User: The target is an acylphosphatase from Atopobiaceae: MFGLGRKKSTTTKAKRESRPLEPGTRRLRMRFRGEVQGVGFRWTSQLVADRVGCTGWVRNEDDGSVSMELQGTDDQISAWFGGLSGSYARFPIDYRIDEKEDIEPVEGESGFAVRYR
The starting binder is a nanobody: EVQLVESGGGLVQPGGSLRLSCAASGFTFSIAGMGWFRQAPGQEREFVALIKTSNGGTDYSDSARGRFTISRDNAKNTVYLQMNSLKPEDTGVYFCAAFVPSPRVPYGYEAYWGQGTQVTVSS

The two are predicted to dock like this:
């Protein structure tokens, strides 16, 4: 293996660039209820999503629940759930997922956004 | 031991400015996401601003956008919130938060919270 000294750039597989969906991409619509507001849940969701390569969005709802759409391959989505739940292992939060449905994937989406309305 | 110590709160008139600081220790500051949250009496804690670990990307609540600026100084392990054009509804306790990558959980983060600093904007 030869190190060519070319500039160390990320591979051309940029995580958040707009492009056609990878095969096997799924999108989940979810609703979380319980201790999910005021505990950094939305930003933990975003930070984990950014690391695993999921796209989508998360939003606090007026009724105290959190709505989310999460898009990625099965491996990415599994890693996201593992990262999210593990983030609360030391200080557990009590929540449940009241809605969890597959919906149509969105082409050209980049990043995972925290929405405010 | 993770410590987050907020300072810079106080009493200010509507339209005034304050600069909050949060001194951090006990973790590798440069790889943590840092944020500010606030809580008014009888209300749930709400997001104000976040600054990410890489390239310094920022995010703001709608109420903060355009008036508040989050920044960080990795050399001083400190995150700041510059608050301009303050309104009575900005009154509350402002908490620094750190979202630190977990050493135990792949892709996981651990949240730590400061004790808070009081901001009061007189009506």
């Amino acid at each position: 293996m030869f190190g060519l000294g070319r500039k160390k750039s990320t591979t051309t597989k940029a995580k958040r660039e707009s492009r056609p969906l990878e095969p096997g991409t799924r999108r989940l619509r979810m609703r979380f209820r319980g201790e999910v507001q005021g505990v950094g849940f939305r930003w933990t969701s975003q930070l984990v999503a950014d690391r695993v390569g999921c796209t989508g969005w998360v939003r606090n709802e007026d009724d105290g629940s959190v709505s989310m759409e999460l898009q990625g391959t099965d491996d990415q989505i599994s890693a996201w759930f593992g990262g999210l739940s593990g983030s609360y292992a030391r200080f557990p939060i009590d929540y449940r997922i009241d809605e969890k449905e597959d919906i149509e994937p969105v082409e050209g989406e980049s990043g995972f956004a925290v929405r405010y309305r | 031991e993770v410590q987050l110590v907020e300072s810079g709160g106080g009493l200010v008139q509507p339209g005034g400015s304050l600069r909050l600081s949060c001194a951090a220790s006990g973790f590798t500051f440069s790889i943590a996401g840092m944020g500010w949250f606030r809580q008014a009496p009888g209300q749930e804690r709400e997001f104000v601003a976040l600054i990410k670990t890489s390239n310094g990307g920022t995010d703001y609540s709608d109420s903060a956008r355009g008036r508040f600026t989050i920044s960080r100084d990795n050399a001083k392990n400190t995150v700041y919130l510059q608050m301009n054009s303050l309104k009575p509804e900005d009154t509350g306790v402002y908490f620094c938060a750190a979202f630190v990558p977990s050493p135990r959980v792949p892709y996981g983060y651990e949240a730590y919270w400061g004790q808070g600093t009081q901001v009061t904007v007189s009506s």
Where do they meet?

Expert: The site covers two helical stretches of the target and nearby loops. Binder F37, F47, L50 and F99 gather around target W43, while the binder's CDR3 loop extends across target L47, R51, S87 and R90. Numbering runs sequentially along each chain, with no antibody scheme. All structures and outcomes here are computed rather than measured.

User: Would you keep or drop G to L at position 108 of the binder?

Expert: Drop it; predicted binding suffers greatly. In CDR3, G108 only brushes target G83 and S87, and with leucine the binder has no reliable pose. There may be too little room for a side chain.

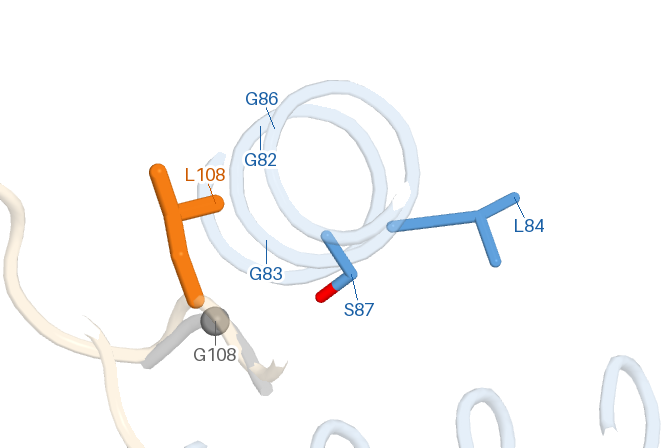
G to L at position 108 near target G83 and S87, with the old residue gray, the new one orange and the target blue. Dashes in these pictures mark polar contacts in a single prediction; some don't hold up in repeat predictions, and the text doesn't count them.

User: I'm deciding whether to order D to L at position 59. Does it bind better or worse?

Expert: Worse; predicted binding drops. D59 in CDR2 hydrogen-bonds to target Y116. A leucine side chain cannot make that bond, which may matter, but the new complex is too uncertain to interpret.

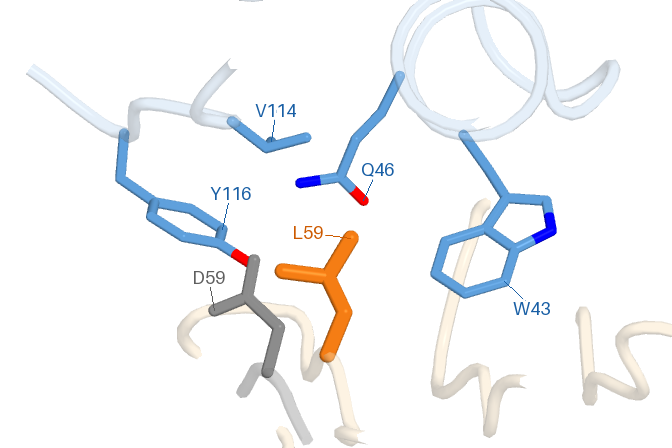
D to L at position 59, with target W43, V114 and Y116.

User: Do F to I at position 99 and Y to P at position 112 together improve recognition?

Expert: No, predicted recognition worsens sharply. In CDR3, F99 rests against target G40, W43 and L47, while Y112 touches and hydrogen-bonds to target R90. No dependable pose emerges for the variant. Two aromatic rings disappear and proline constrains the backbone, so either edit could be responsible.

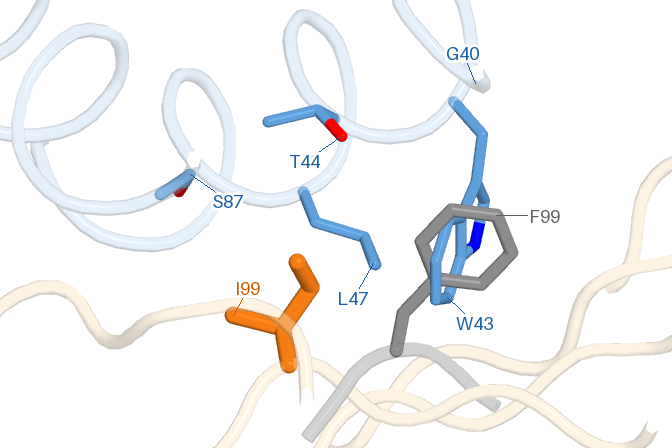
F to I at position 99, with target G40, W43 and L47.

User: Would you keep Y to Q at position 107?

Expert: Drop it; modelled binding suffers. This CDR3 tyrosine lies across target R51, V52 and A79, whereas glutamine retains only V52. The broad ring probably bridges the two helices better than a slim, polar side chain.

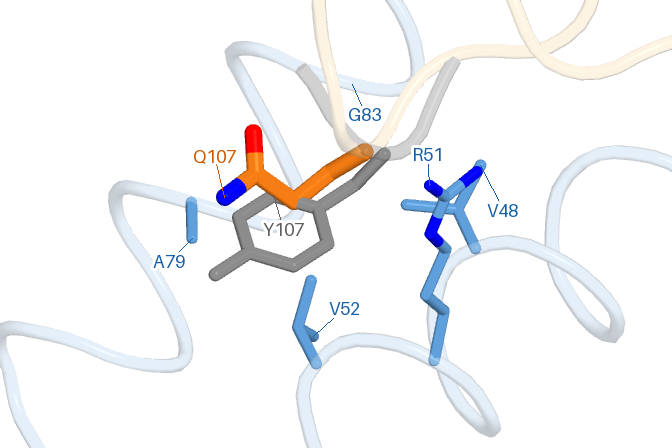
Y to Q at position 107, with target R51, V52 and A79.

User: Is F to W at position 99 better or worse for binding?

Expert: Neither; it is predicted to be about the same. Tryptophan preserves the packing with target G40, W43 and L47 and adds contact and a hydrogen bond with T44. These additions bring no evident benefit, so F99 stays.

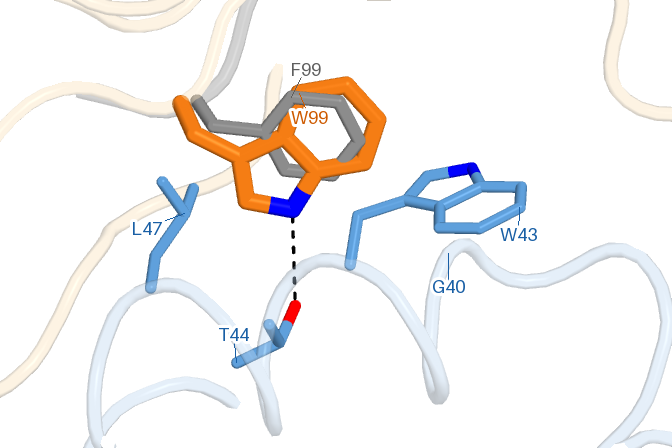
F to W at position 99, with target G40, W43, T44 and L47.

User: Does K to Y at position 52 improve recognition?

Expert: No, computed recognition worsens. K52 in CDR2 forms a salt bridge with target D50. Tyrosine instead hydrogen-bonds to target Q46 and leans on Q46 and L47, apparently too little to replace the charge pair.

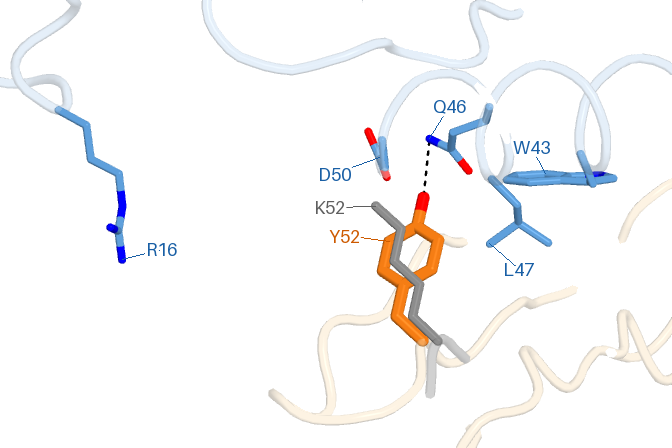
K to Y at position 52, with target Q46, L47 and D50.

User: Would you keep or drop V to Y at position 105 combined with Y to F at position 109?

Expert: Keep both; predicted binding improves, making this the best design so far. In CDR3, V105 meets target G86, and tyrosine reaches A89 as well. Binder F109 retains the old packing against target L47, V48 and R51 and the backbone hydrogen bond to S87, none of which needs the hydroxyl. The wider reach at 105 may help, but this trial cannot separate the edits.

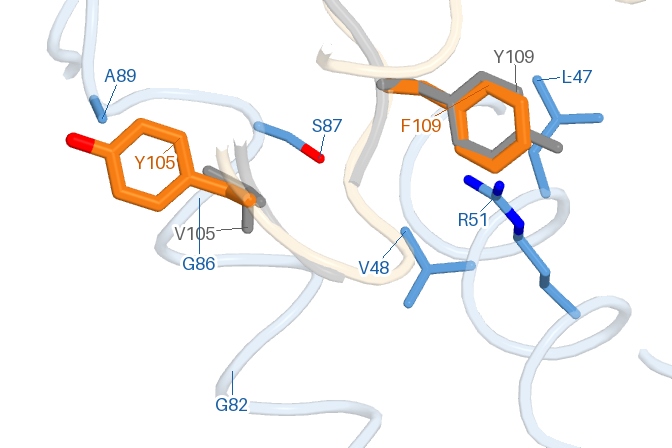
V to Y at position 105 and Y to F at position 109, with target L47, V48, R51, G86, S87 and A89.

User: If I order E to I at position 110, should I expect better or worse binding than the best design so far?

Expert: Better; expected binding improves, and the edit carries forward. This CDR3 position gives up a salt bridge with target R90 and settles against target S87 and F91. Nonpolar packing seems worth more here than a charge pair that must compete with water.

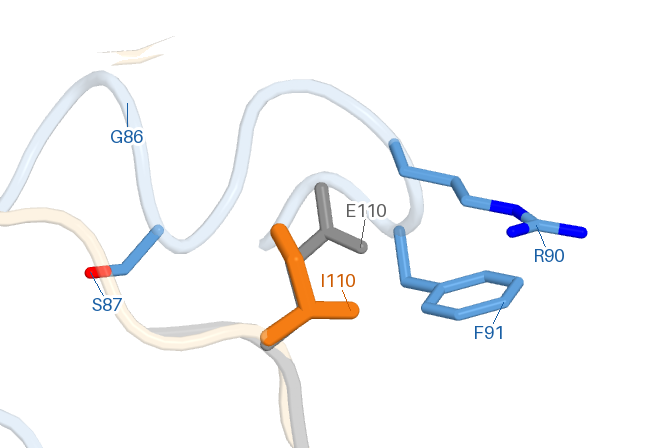
E to I at position 110, with target S87, R90 and F91.

User: Does K to F at position 52 confer improved recognition?

Expert: No, predicted recognition is far worse. Phenylalanine touches target Q46 and L47 but forfeits the D50 salt bridge. Binder I110 also loses target S87 and F91, and binder Y112 loses its hydrogen bond to target R90. Both aromatic replacements fall short, suggesting that lysine's charge matters.

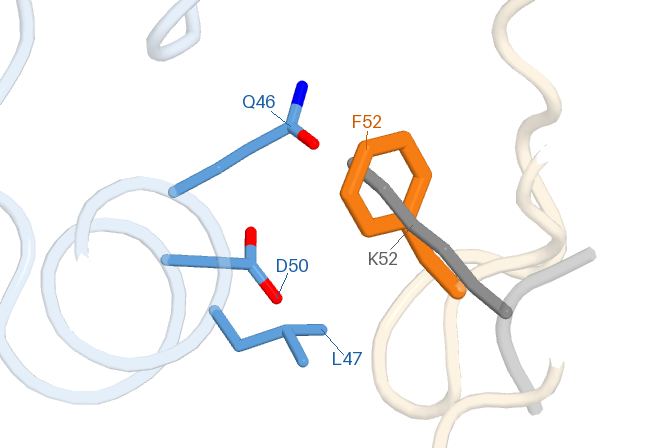
K to F at position 52, with target Q46, L47 and D50.

User: Is Y to R at position 105 one to keep or drop?

Expert: Drop it; computed binding suffers. Arginine holds on to target G86 but not A89, and binder I110 loses target S87. A ring probably covers this patch of small residues better than a flexible, charged chain.

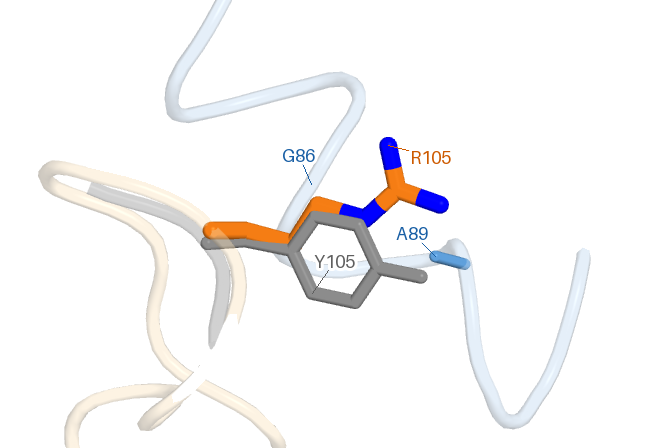
Y to R at position 105, with target G86 and A89.

User: I'm considering ordering L to Y at position 50 with Y to L at position 112. Better or worse?

Expert: Much worse; predicted binding drops steeply. Position 50 in CDR2 contacts target W43 either way. Binder Y112 hydrogen-bonds to target R90 and now rests on F91, while leucine finds no stable partner. Binder I110 also loses target S87 and F91. The losses cluster in CDR3, though either edit could cause them.

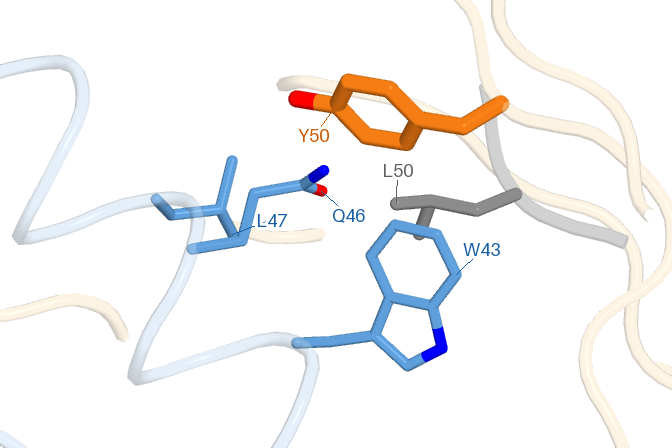
L to Y at position 50, with target W43, Q46 and L47.

User: Does G to T at position 108 improve recognition?

Expert: No, modelled recognition worsens greatly. Glycine grazes target R51, G83 and S87, whereas threonine presses against G86 and S87. Meanwhile binder Y105 loses target G86 and A89, and binder I110 loses target F91. Even a modest side chain seems to push its neighbours off the surface.

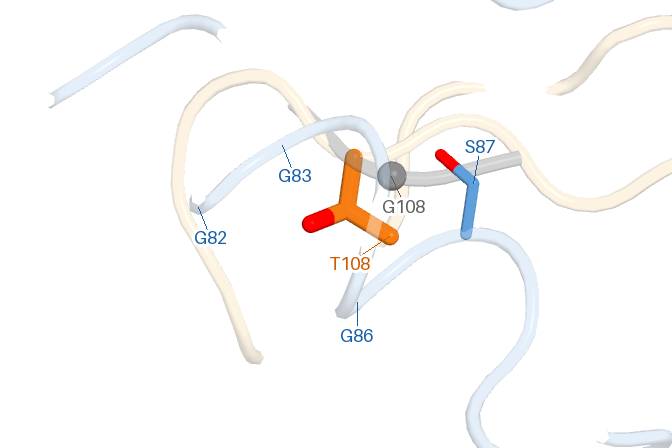
G to T at position 108, with target G82, G83, G86 and S87.

User: Would you keep S to D at position 102?

Expert: Keep it; predicted binding improves, giving a new best design so far. Neither residue at this CDR3 position makes a lasting contact with the target, so contacts don't explain the gain. An effect on loop shape or long-range electrostatics is only a possibility.

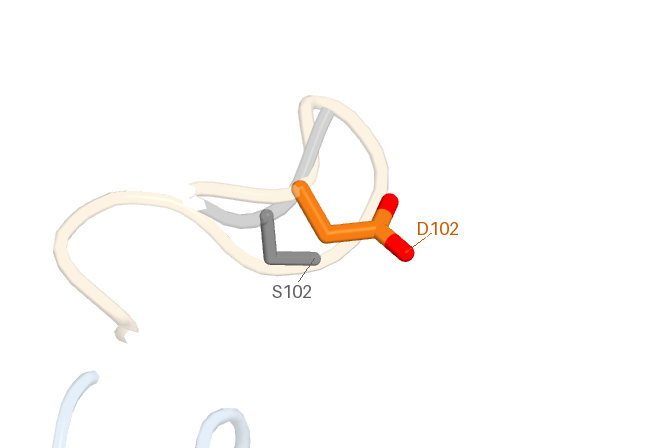
S to D at position 102, with no target residue close enough to be drawn.

User: Does Y to N at position 112 bind better or worse than that design?

Expert: Worse; expected binding drops. The hydrogen bond to target R90 and the packing against F91 both go, with nothing steady replacing them. Asparagine can hydrogen-bond, but probably lacks the reach and flat surface of tyrosine.

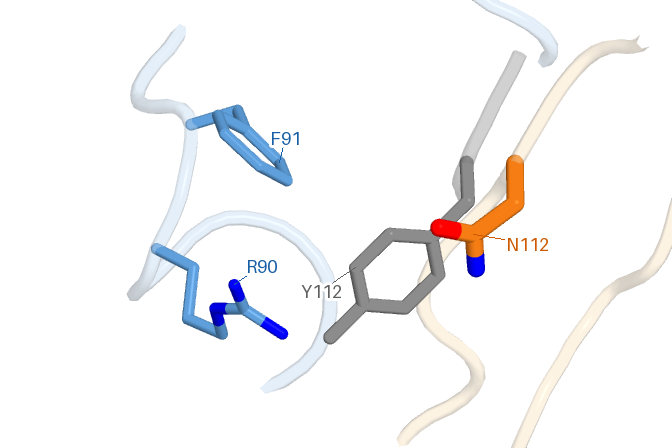
Y to N at position 112, with target R90 and F91.

User: Does recognition improve with D to R at position 59 plus F to L at position 109?

Expert: No, it is predicted to worsen sharply. Binder D59 by now only skims target V114 and Y116, and arginine similarly skims target W43, Q46, F112 and V114. Binder L109 keeps all of phenylalanine's partners. Elsewhere, binder Y107 gains a backbone hydrogen bond to target R51, but binder F47, K52 and I110 lose packing with target Y116, Q46 and S87, respectively. The charge reversal, the smaller side chain or both may unsettle the fit.

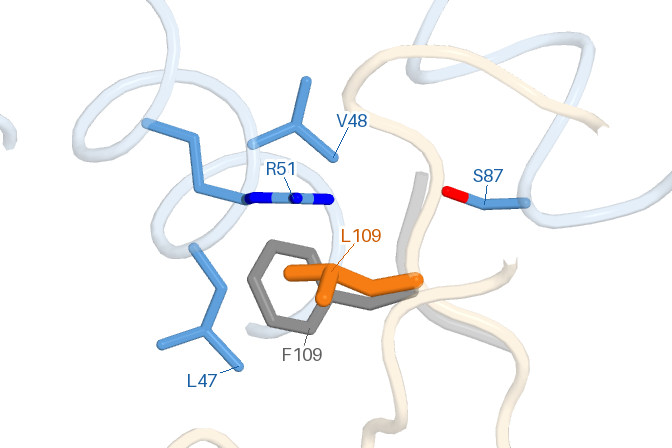
F to L at position 109, with target L47, V48, R51 and S87.

User: Would you keep or drop F to L at position 99?

Expert: Drop it; modelled binding suffers badly. Leucine stays against target W43 and L47 but trades G40 for T44. Target W43 gains contact with binder A97 and loses binder F47, while binder I110 loses target S87 and F91. Since tryptophan is tolerated, an aromatic ring here probably supports the surrounding packing.

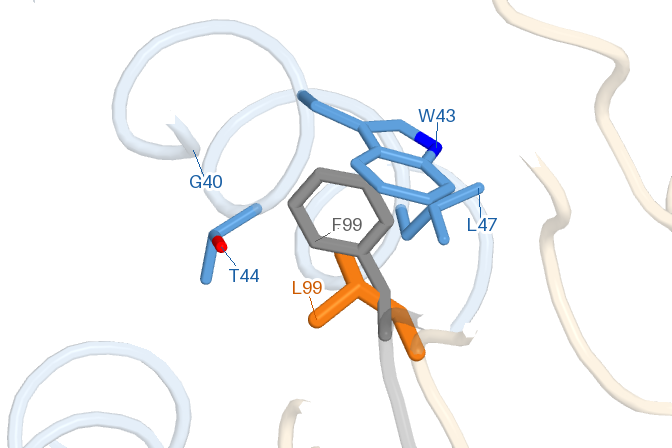
F to L at position 99, with target G40, W43, T44 and L47.

User: I might order G to Y at position 108 with A to Y at position 111. Is binding better or worse?

Expert: Far worse; predicted binding falls heavily. In CDR3, G108 lightly touches target V48, R51, G83 and S87, and binder A111 just reaches target F91. With both tyrosines, the binder cannot be placed with confidence. Crowding at 108 would fit the leucine and threonine results, though 111 may contribute.

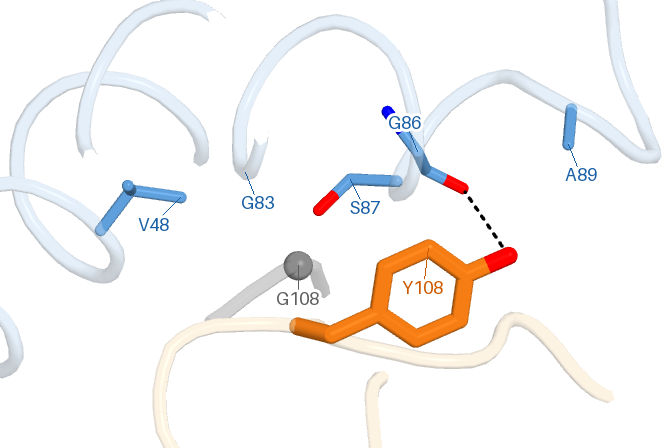
G to Y at position 108, with target V48, G83 and S87.

User: Which design comes out best overall?

Expert: It combines S to D at position 102, V to Y at position 105, Y to F at position 109 and E to I at position 110. It is predicted to bind far better than the start, with a confidently modelled interface.

Its sequence is: EVQLVESGGGLVQPGGSLRLSCAASGFTFSIAGMGWFRQAPGQEREFVALIKTSNGGTDYSDSARGRFTISRDNAKNTVYLQMNSLKPEDTGVYFCAAFVPDPRYPYGFIAYWGQGTQVTVSS

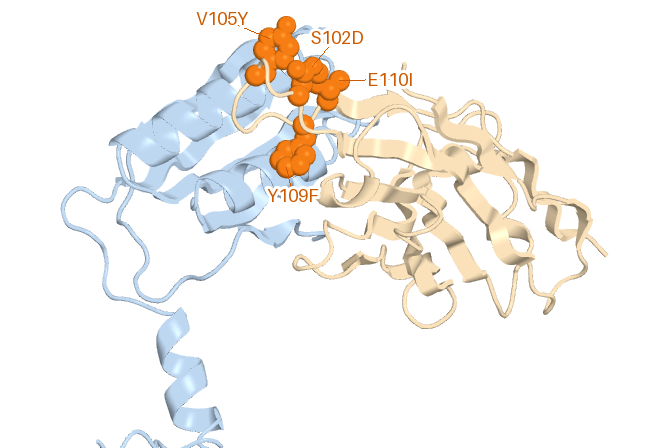
The whole final complex, with the target pale blue, the binder pale orange and the side chains that differ from the start as orange spheres.

User: What does this target want from a binder?

Expert: The predictions favor hydrophobic packing around target W43, supplied by binder F37, F47, L50 and an aromatic ring at 99. They also favor two polar links: binder K52 pairing with target D50, and binder Y112 hydrogen-bonding to target R90 while resting on F91.

Along CDR3, they favor broad packing surfaces: Y107 over target R51, V52 and A79, Y105 over target G86 and A89, and F109 against target L47, V48 and R51, though the gain from Y105 and F109 is seen only jointly. Nonpolar isoleucine is preferred to glutamate at binder position 110, and aspartate to serine at 102, the latter for unclear reasons.

The predictions argue against adding a side chain at binder G108, replacing the rings at 99, 105, 107 or 112 with nonaromatic residues, or exchanging the charge of K52 for aromatic bulk.